Substitutions in a nanobody designed against a DUF4256 domain-containing protein

The target, a DUF4256 domain-containing protein: METEVLLNILKERINKSAFVNVEWDKIEDKISKDDKIIQALDYMEETEGEPNIVSYDDKNDKYIIMDTSKESPNRRSYCYDDKALQSRKKNKPENSAMKICEQYGLTMLNEGEYKFLQSLGDFDLKTSSWLLTPDSIRNLGGAIFGDKRYNTCFIYHNGADSYYAARGFRAKIEI

The starting nanobody, numbered sequentially along the chain: QVQLQESGGGLVQAGGSLRLSCAASGNIASIYYFGWYRQAPGKEREFVAAILKDGSTYYADSVKGRFTISRDNAKNTVYLQMNSLKPEDTAVYYCASGSKKYWGQGTQVTVSS

Predicted complex (target, then binder):
């Protein structure tokens, strides 16, 4: 997507859902100077993640952009990571959620970040999202995901090799 | 995977109109982004217009007010209506879906003075 179009979309989204007070010229400058940020934001937008600024770290002068789409972004049917992908002999998905994060410079949300997102609104009412999984769980073959049901944020588990049409992942970038 | 084919190019006099079509081989209703681009001889490919899945449209300043992008999901086709054509609009026009993944083969537009 053309960078000017991408930036106009983000600007309009920020104005409609102002989670953080921002000066647009500062945001545009931070994004336009970094081709890796542009690539990440473009991928988040094109996969319908509806990226938006959700917080500001004033100590480091960093804005946090998360996928704020109502349902998990249109990057679904992936197992958790590359190790899980390589362990499958049949019905391999095309990629894994963690590998995609690495390829596009995204950071998958952890449990705390996901609960923060769920404090801002209602997300994953029909879908679910993989979450960055602690090593203590992953080393035993599992991964974690979340959704919201009954007005309650739930954190669940599955085998890291599982995948579903209604399960994607949510990511962040820092600018 | 979606295959794209441009058509509707040709020779037209300045001030004239053309309508370009981008026919897709598959269902476009779920495709988020379509763009029109153009490349004149010896120049880099440049952005012309874009349309999102929700119908939002974006234009390069050089074509704003003269060109209109649209999509017809039922016909699996994206259009570029080009009005008030100028000689500087002469180029090969390409449609694309996504930023880098799918390109058409292009259609020539030549605007004579």
């Amino acid at each position: 997507m053309e960078t000017e179009v991408l930036l106009n979309i983000l600007k309009e989204r920020i104005n409609k859902s102002a989670f953080v007070n921002v000066e647009w010229d500062k945001i545009e400058d931070k994004i336009s100077k970094d081709d890796k940020i542009i690539q990440a934001l473009d991928y988040m937008e094109e996969t319908e993640g509806e990226p938006n600024i959700v917080s500001y770290d004033d100590k480091n002068d960093k804005y946090i952009i998360m996928d704020t789409s109502k349902e998990s972004p249109n990057r679904r049917s992936y197992c958790y990571d590359d190790k899980a992908l390589q362990s499958r002999k049949k019905n391999k998905p095309e990629n894994s959620a963690m590998k995609i994060c690495e390829q596009y410079g995204l950071t998958m949300l952890n449990e705390g970040e996901y609960k923060f997102l769920q404090s801002l609104g209602d997300f994953d009412l029909k879908t679910s999202s993989w979450l960055l999984t602690p090593d203590s769980i992953r080393n035993l073959g599992g991964a974690i995901f979340g959704d919201k049901r009954y007005n309650t944020c739930f954190i669940y588990h599955n085998g890291a090799d599982s995948y579903y049409a209604a399960r994607g992942f949510r990511a962040k970038i820092e600018i | 995977q979606v295959q794209l084919q441009e058509s509707g190019g040709g020779l037209v006099q300045a001030g004239g109109s053309l309508r370009l079509s981008c026919a897709a081989s598959g269902n476009i209703a779920s495709i988020y982004y379509f763009g029109w681009y153009r490349q004149a001889p010896g120049k880099e490919r440049e952005f012309v217009a874009a349309i999102l899945k929700d119908g939002s449209t974006y234009y390069a300043d050089s074509v704003k007010g003269r060109f209109t992008i649209s999509r017809d999901n039922a016909k699996n086709t994206v259009y570029l209506q080009m009005n008030s054509l100028k000689p500087e609009d002469t180029a090969v026009y390409y449609c694309a879906s996504g930023s880098k993944k799918y390109w058409g083969q292009g259609t020539q537009v030549t605007v004579s003075s």

All structures and binding effects described here were computed, and none was measured.

1. The binder carrying L52→T was predicted to underperform the baseline, at this point the starting design. In CDR2, L52 had rested against I9 on a target helix, whereas the mutant could not be placed with confidence. Threonine is shorter and more polar, and probably covered that isoleucine less well.

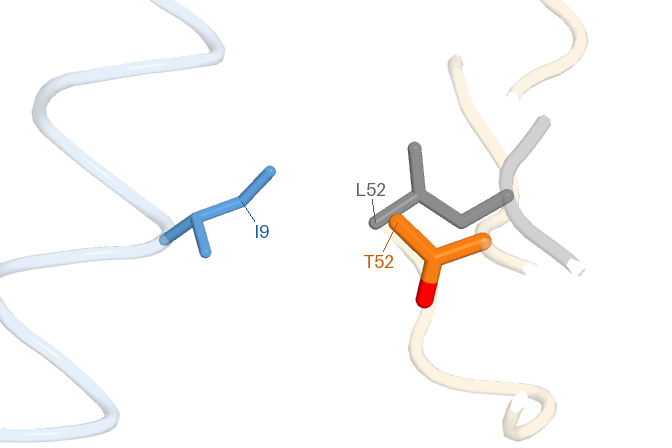
L52→T beside target I9, with the old side chain in gray, the new one in orange and target residues in blue. Throughout, dashed lines are the polar contacts of just the one model drawn; a bond that most other predictions lack is treated as absent in the text.

2. With A29→G + S30→R in CDR1, the binder was predicted to hold the target more tightly, and this became the baseline. The contacts did not explain the gain. Position 29 made no steady contact before or after, and R30 made none where S30 had grazed target E48. Added positive charge may have suited this acidic surface, but the substitutions were not tested separately.

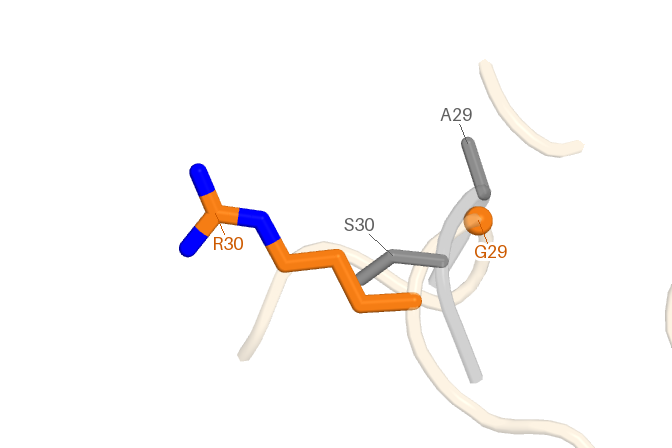
A29→G + S30→R, with no target residue near enough to be drawn.

3. Set against the baseline, Y32→L + Y33→F + G98→D was a far weaker predicted binder, with no reliable pose. In CDR1, Y32 had packed against target M1, E45, E46 and E48 and hydrogen-bonded to E45, while Y33 lay on M1. In CDR3, G98 had only brushed M1 and E46. Leucine cannot make the bond to E45, and aspartate could have been repelled by E46, but the blame could not be apportioned.

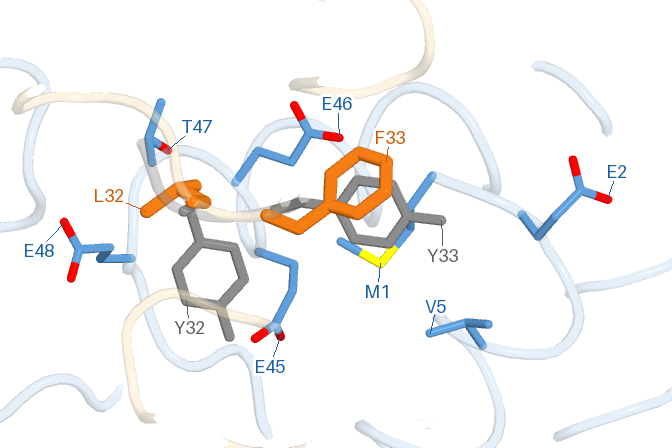
Y32→L + Y33→F laid onto the earlier design's pose, with target M1, E2, V5 and E45 to E48.

4. When Y32→W was compared with the baseline, its predicted binding was judged far worse, and no convincing complex emerged. Tryptophan is aromatic too, but it is bulkier and lacks the tyrosine hydroxyl. It may have fitted poorly between target M1 and the glutamates.

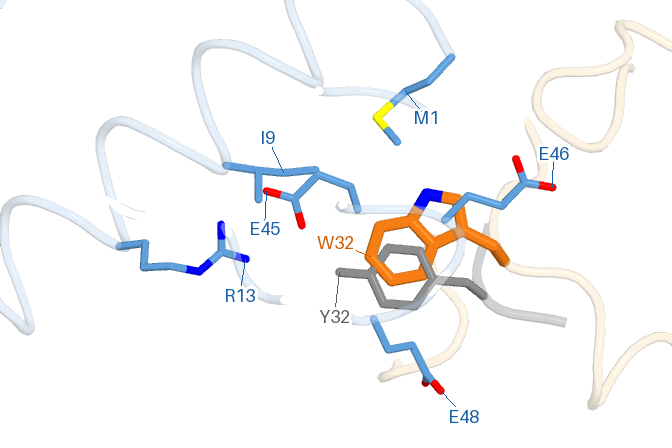
Y32→W among target M1, I9, R13, E45, E46 and E48.

5. The binder carrying Y33→N + Y58→L + S99→L was predicted to fall far short of the baseline, and its pose was uncertain. Besides Y33 on target M1, this replaced Y58 of CDR2, which had covered target V5, N8, I9 and E12 and hydrogen-bonded to E12. It also replaced S99 of CDR3, which had hydrogen-bonded to target D42 and E46. Losing either aromatic ring or the serine hydroxyl could have mattered.

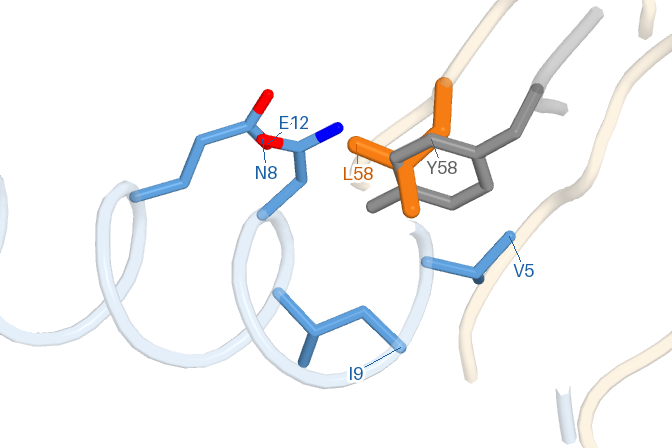
Y58→L against target V5, N8, I9 and E12.

6. With Y32→N, the binder was expected to bind more tightly, and the mutant became the baseline. N32 gave up the tyrosine's packing on target M1 and E45 but stayed against E46 and E48. It hydrogen-bonded to the backbone of E45 and, through its own backbone, to E46. Nearby, the backbone of binder G29 bonded to target N74, and binder R30 bonded to target Y78 and the backbone of R76, although binder S99 lost its backbone bond to E46. The small amide apparently let CDR1 settle against the target's loops.

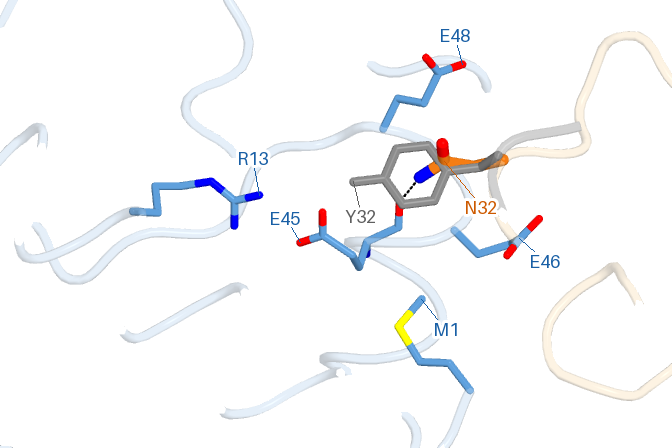
Y32→N with target M1, R13, E45, E46 and E48.

7. S99→T, set against the new baseline, was a weaker predicted binder. Serine had hydrogen-bonded to target D42 and E46, whereas threonine merely packed against them. The hydroxyl was still there, so the extra methyl group probably kept it from pointing at the carboxylates.

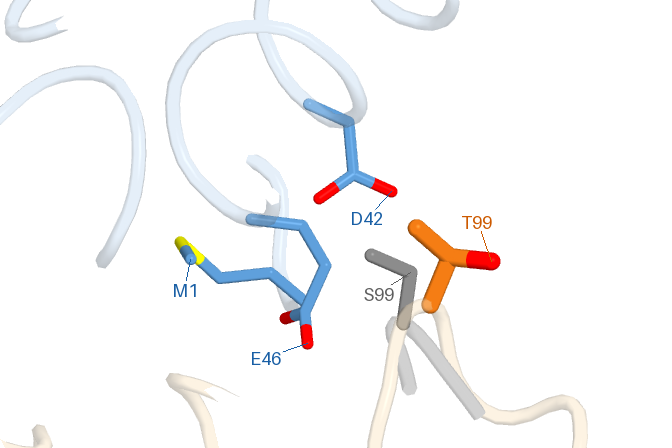
S99→T beside target M1, D42 and E46.

8. I31→N + N32→Y + Y33→W was compared with the baseline, and its modelled binding was far worse. The restored Y32 resumed its old contacts, and W33 packed on target M1 and E46 with a hydrogen bond to E46. However, N31 lost the isoleucine's glancing contact with E46, and binder G29 and R30 lost their bonds to target N74, R76 and Y78. Reversing the helpful asparagine substitution probably contributed, though its neighbours could have too.

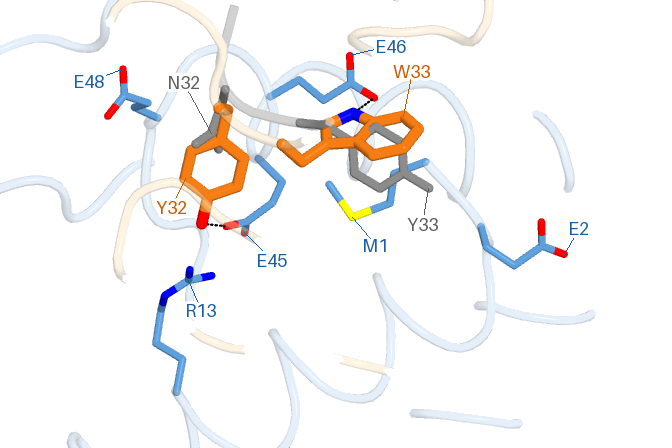
N32→Y + Y33→W near target M1, E2, R13, E45, E46 and E48.

9. The binder carrying R30→T + Y33→M + Y58→L was predicted to underperform the baseline by a wide margin, and it found no dependable pose. R30 had reached target R76 and Y78, Y33 had lain on M1 with a backbone bond to E46, and Y58 had covered V5, N8 and I9. Methionine and leucine remain hydrophobic but lack a flat ring, and threonine lacks arginine's reach. No one substitution could be singled out.

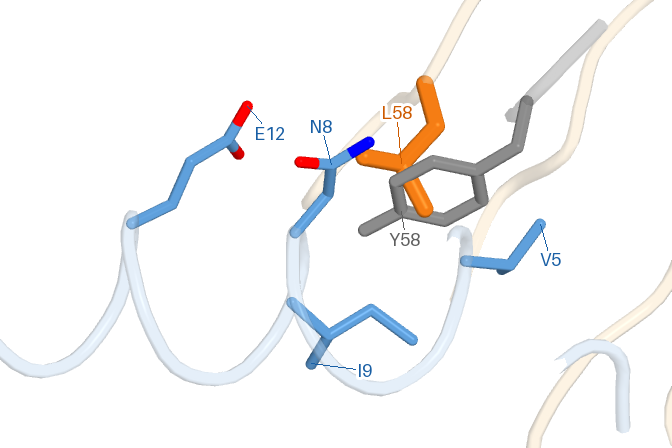
Y58→L facing target V5, N8, I9 and E12.

10. With R30→N + N32→R, the binder was predicted to bind more loosely. R32 kept the bond to the backbone of target E45 and added a salt bridge to that residue, but it lay close to the like-charged target R13 and lost the bond to E46. N30 only grazed target N74, abandoning R76 and Y78. Binder Y33 traded its bond to E46 for one to the backbone of target E2, while binder G29 lost its bond to N74 and K53 its packing on E48. The new salt bridge seemingly did not repay these costs.

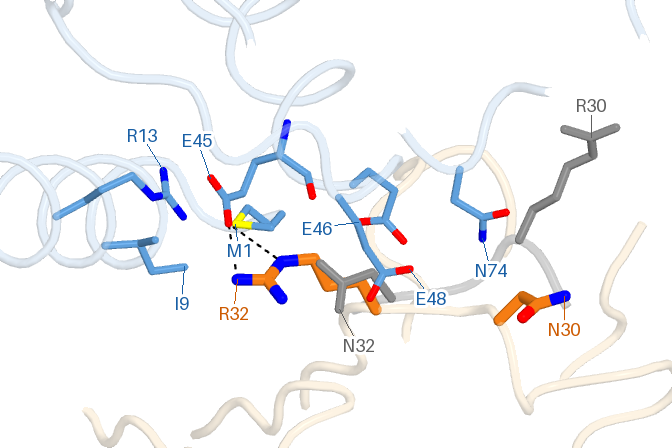
R30→N + N32→R with target R13, E45, E46, E48 and N74 among the surrounding residues.

11. I31→T, set against the baseline, was a far weaker predicted binder. Both side chains made only marginal contact with target E46. Yet binder G29 and R30 again lost their bonds to target N74, R76 and Y78, while S99 gained one to the backbone of target M1. Since the mutant with N31 had suffered the same losses, I31 probably helped to hold CDR1 in shape.

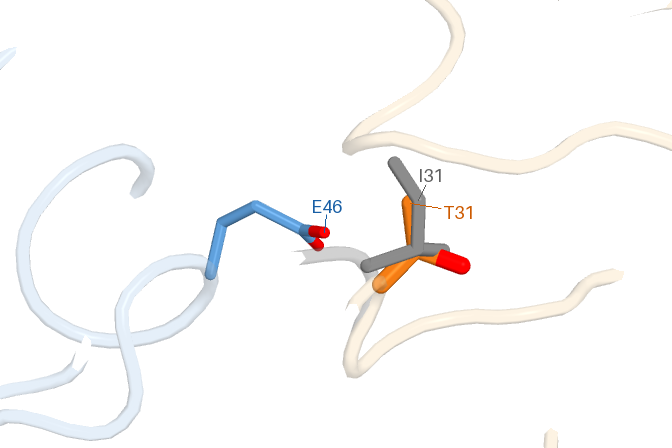
I31→T next to target E46.

12. When F34→M + K53→R + G98→H was compared with the baseline, its predicted binding was judged far better, and it became the new baseline. Little changed at the substituted positions: residue 34 had no steady target contact, R53 kept the lysine's packing and salt bridge with target E48, and H98 only skimmed E46. The clearest difference was at binder R30, which gave up its bonds to target R76 and Y78, formed a salt bridge with E48, and packed on N74 with a backbone bond, as G29 lost its own. Having both arginines on E48 may have outweighed R30's nearness to the like-charged R76, but no single substitution could be credited.

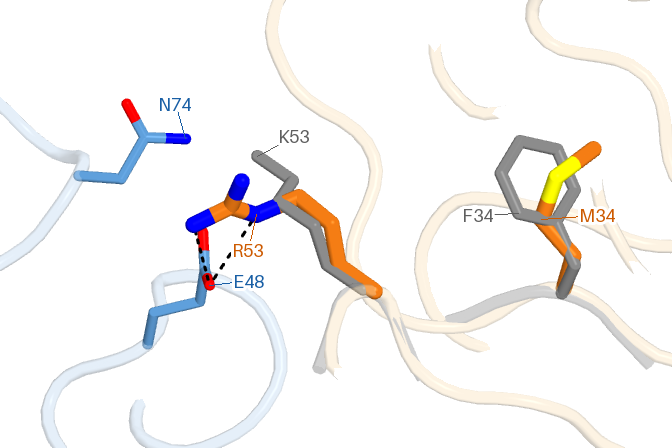
F34→M + K53→R, with target E48 and N74.

13. The binder carrying R30→F + Y58→I + S99→K was predicted to do far worse than the baseline and could not be confidently docked. Phenylalanine could not replace R30's salt bridge to target E48, and isoleucine offered less surface than Y58 to target V5 and I9. Lysine complemented the acidic patch in charge, but may have been too long where S99 had bonded to target M1, D42 and E46.

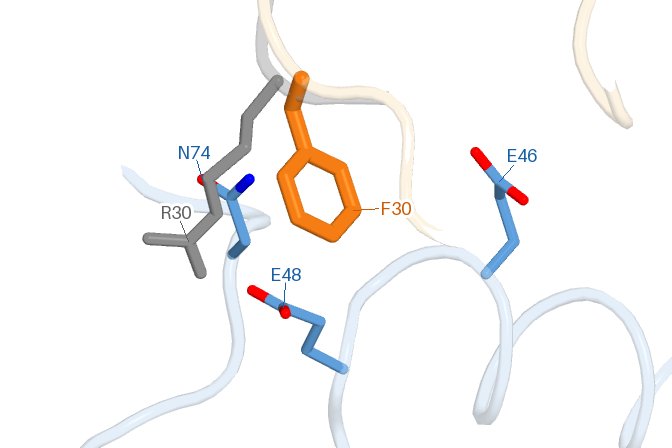
R30→F near target E46, E48 and N74.

14. With L52→G + S99→F, the binder was expected to bind far more loosely. G52 lost the contact with target I9, and F99 packed on target D42 and E46 without any of the serine's hydrogen bonds. Binder Y33 picked up I9 and E45, but R30 lost its salt bridge to E48 and its bond to N74, and R53 no longer packed on E48. As with the threonine substitutions, this suggested that position 52 needed hydrophobic bulk and position 99 a small donor.

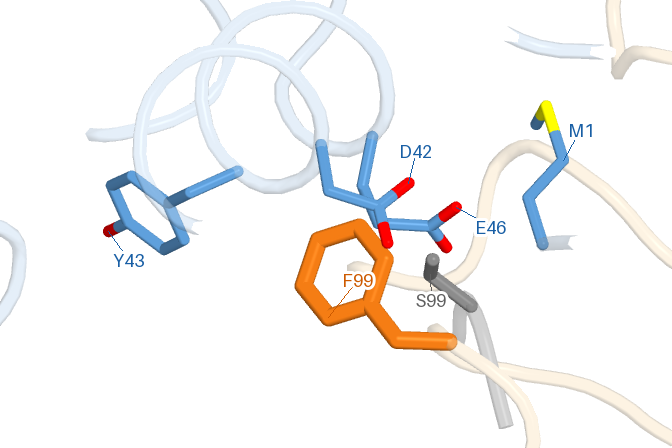
S99→F among target M1, D42, Y43 and E46.

15. N27→Y + R53→Y + S99→T, set against the baseline, was a far weaker predicted binder with an unresolved pose. In CDR1, N27 had made only a fleeting contact with target E94. Threonine at 99 had already been unfavourable alone, and tyrosine at 53 could not form the salt bridge to target E48, which plausibly added to the loss.

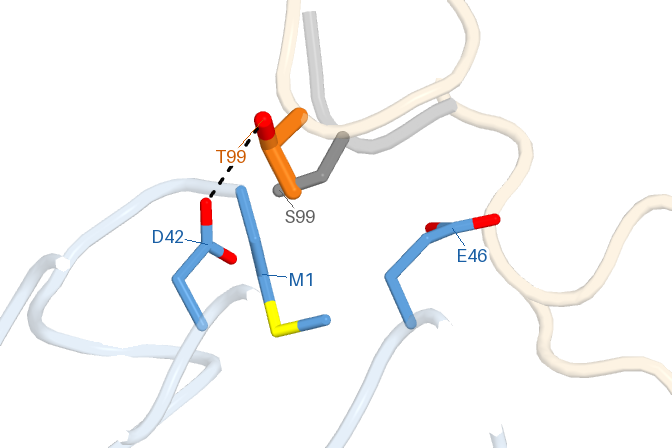
S99→T with target M1, D42 and E46.

16. N32→H + Y33→A was compared with the baseline, and its computed binding was far worse, with no trustworthy pose. Histidine may not have reproduced the asparagine's fit against target E45, E46 and E48, and alanine removed the ring that had covered target M1. Their separate effects remained unknown.

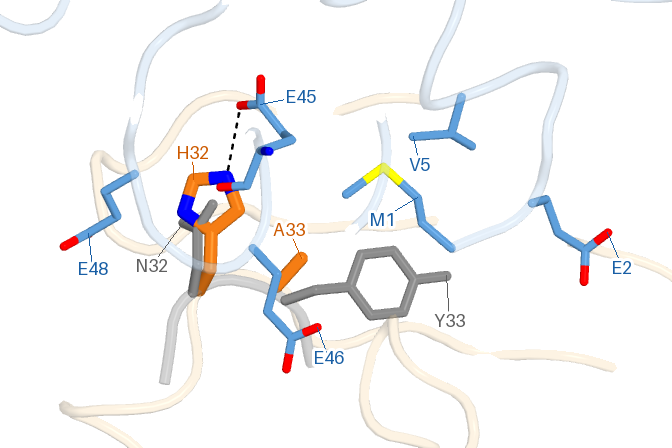
N32→H + Y33→A near target M1, E2, V5, E45, E46 and E48.

The best design was mutant 12, which carried A29→G + S30→R + Y32→N + F34→M + K53→R + G98→H. It had a confidently modelled interface and was predicted to bind far better than the starting nanobody.

Its sequence: QVQLQESGGGLVQAGGSLRLSCAASGNIGRINYMGWYRQAPGKEREFVAAILRDGSTYYADSVKGRFTISRDNAKNTVYLQMNSLKPEDTAVYYCASHSKKYWGQGTQVTVSS

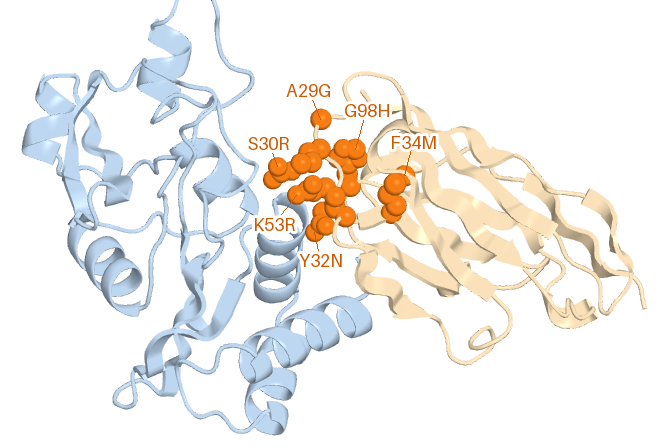
The final complex, with the target in pale blue, the binder in pale orange and side chains that differ from the start as orange spheres.

Against the target's acidic stretch from D42 to E48, the predictions favored small hydrogen-bonding residues close in and long positive ones further out. That meant asparagine at binder position 32, serine at 99, and arginines at 30 and 53 reaching target E48, although the arginines were never tested alone. Isoleucine was preferred at 31, probably to support CDR1.

Against the target's N-terminal region, the predictions favored hydrophobic cover: binder Y33 on M1, L52 on I9, and Y58 on V5 and I9. The case for these tyrosines rested on combined substitutions only. Binder F47 on E2 and V5, Y37 hydrogen-bonded to E2, and K100 on M1 with a salt bridge to E2 completed the interface but were never varied.

The predictions argued against bulky residues at 32, anything larger than serine at 99, and smaller or more polar residues at 31 and 52. Mutants that removed the positive charge at 30 or 53, or replaced Y33 or Y58, also consistently fared worse.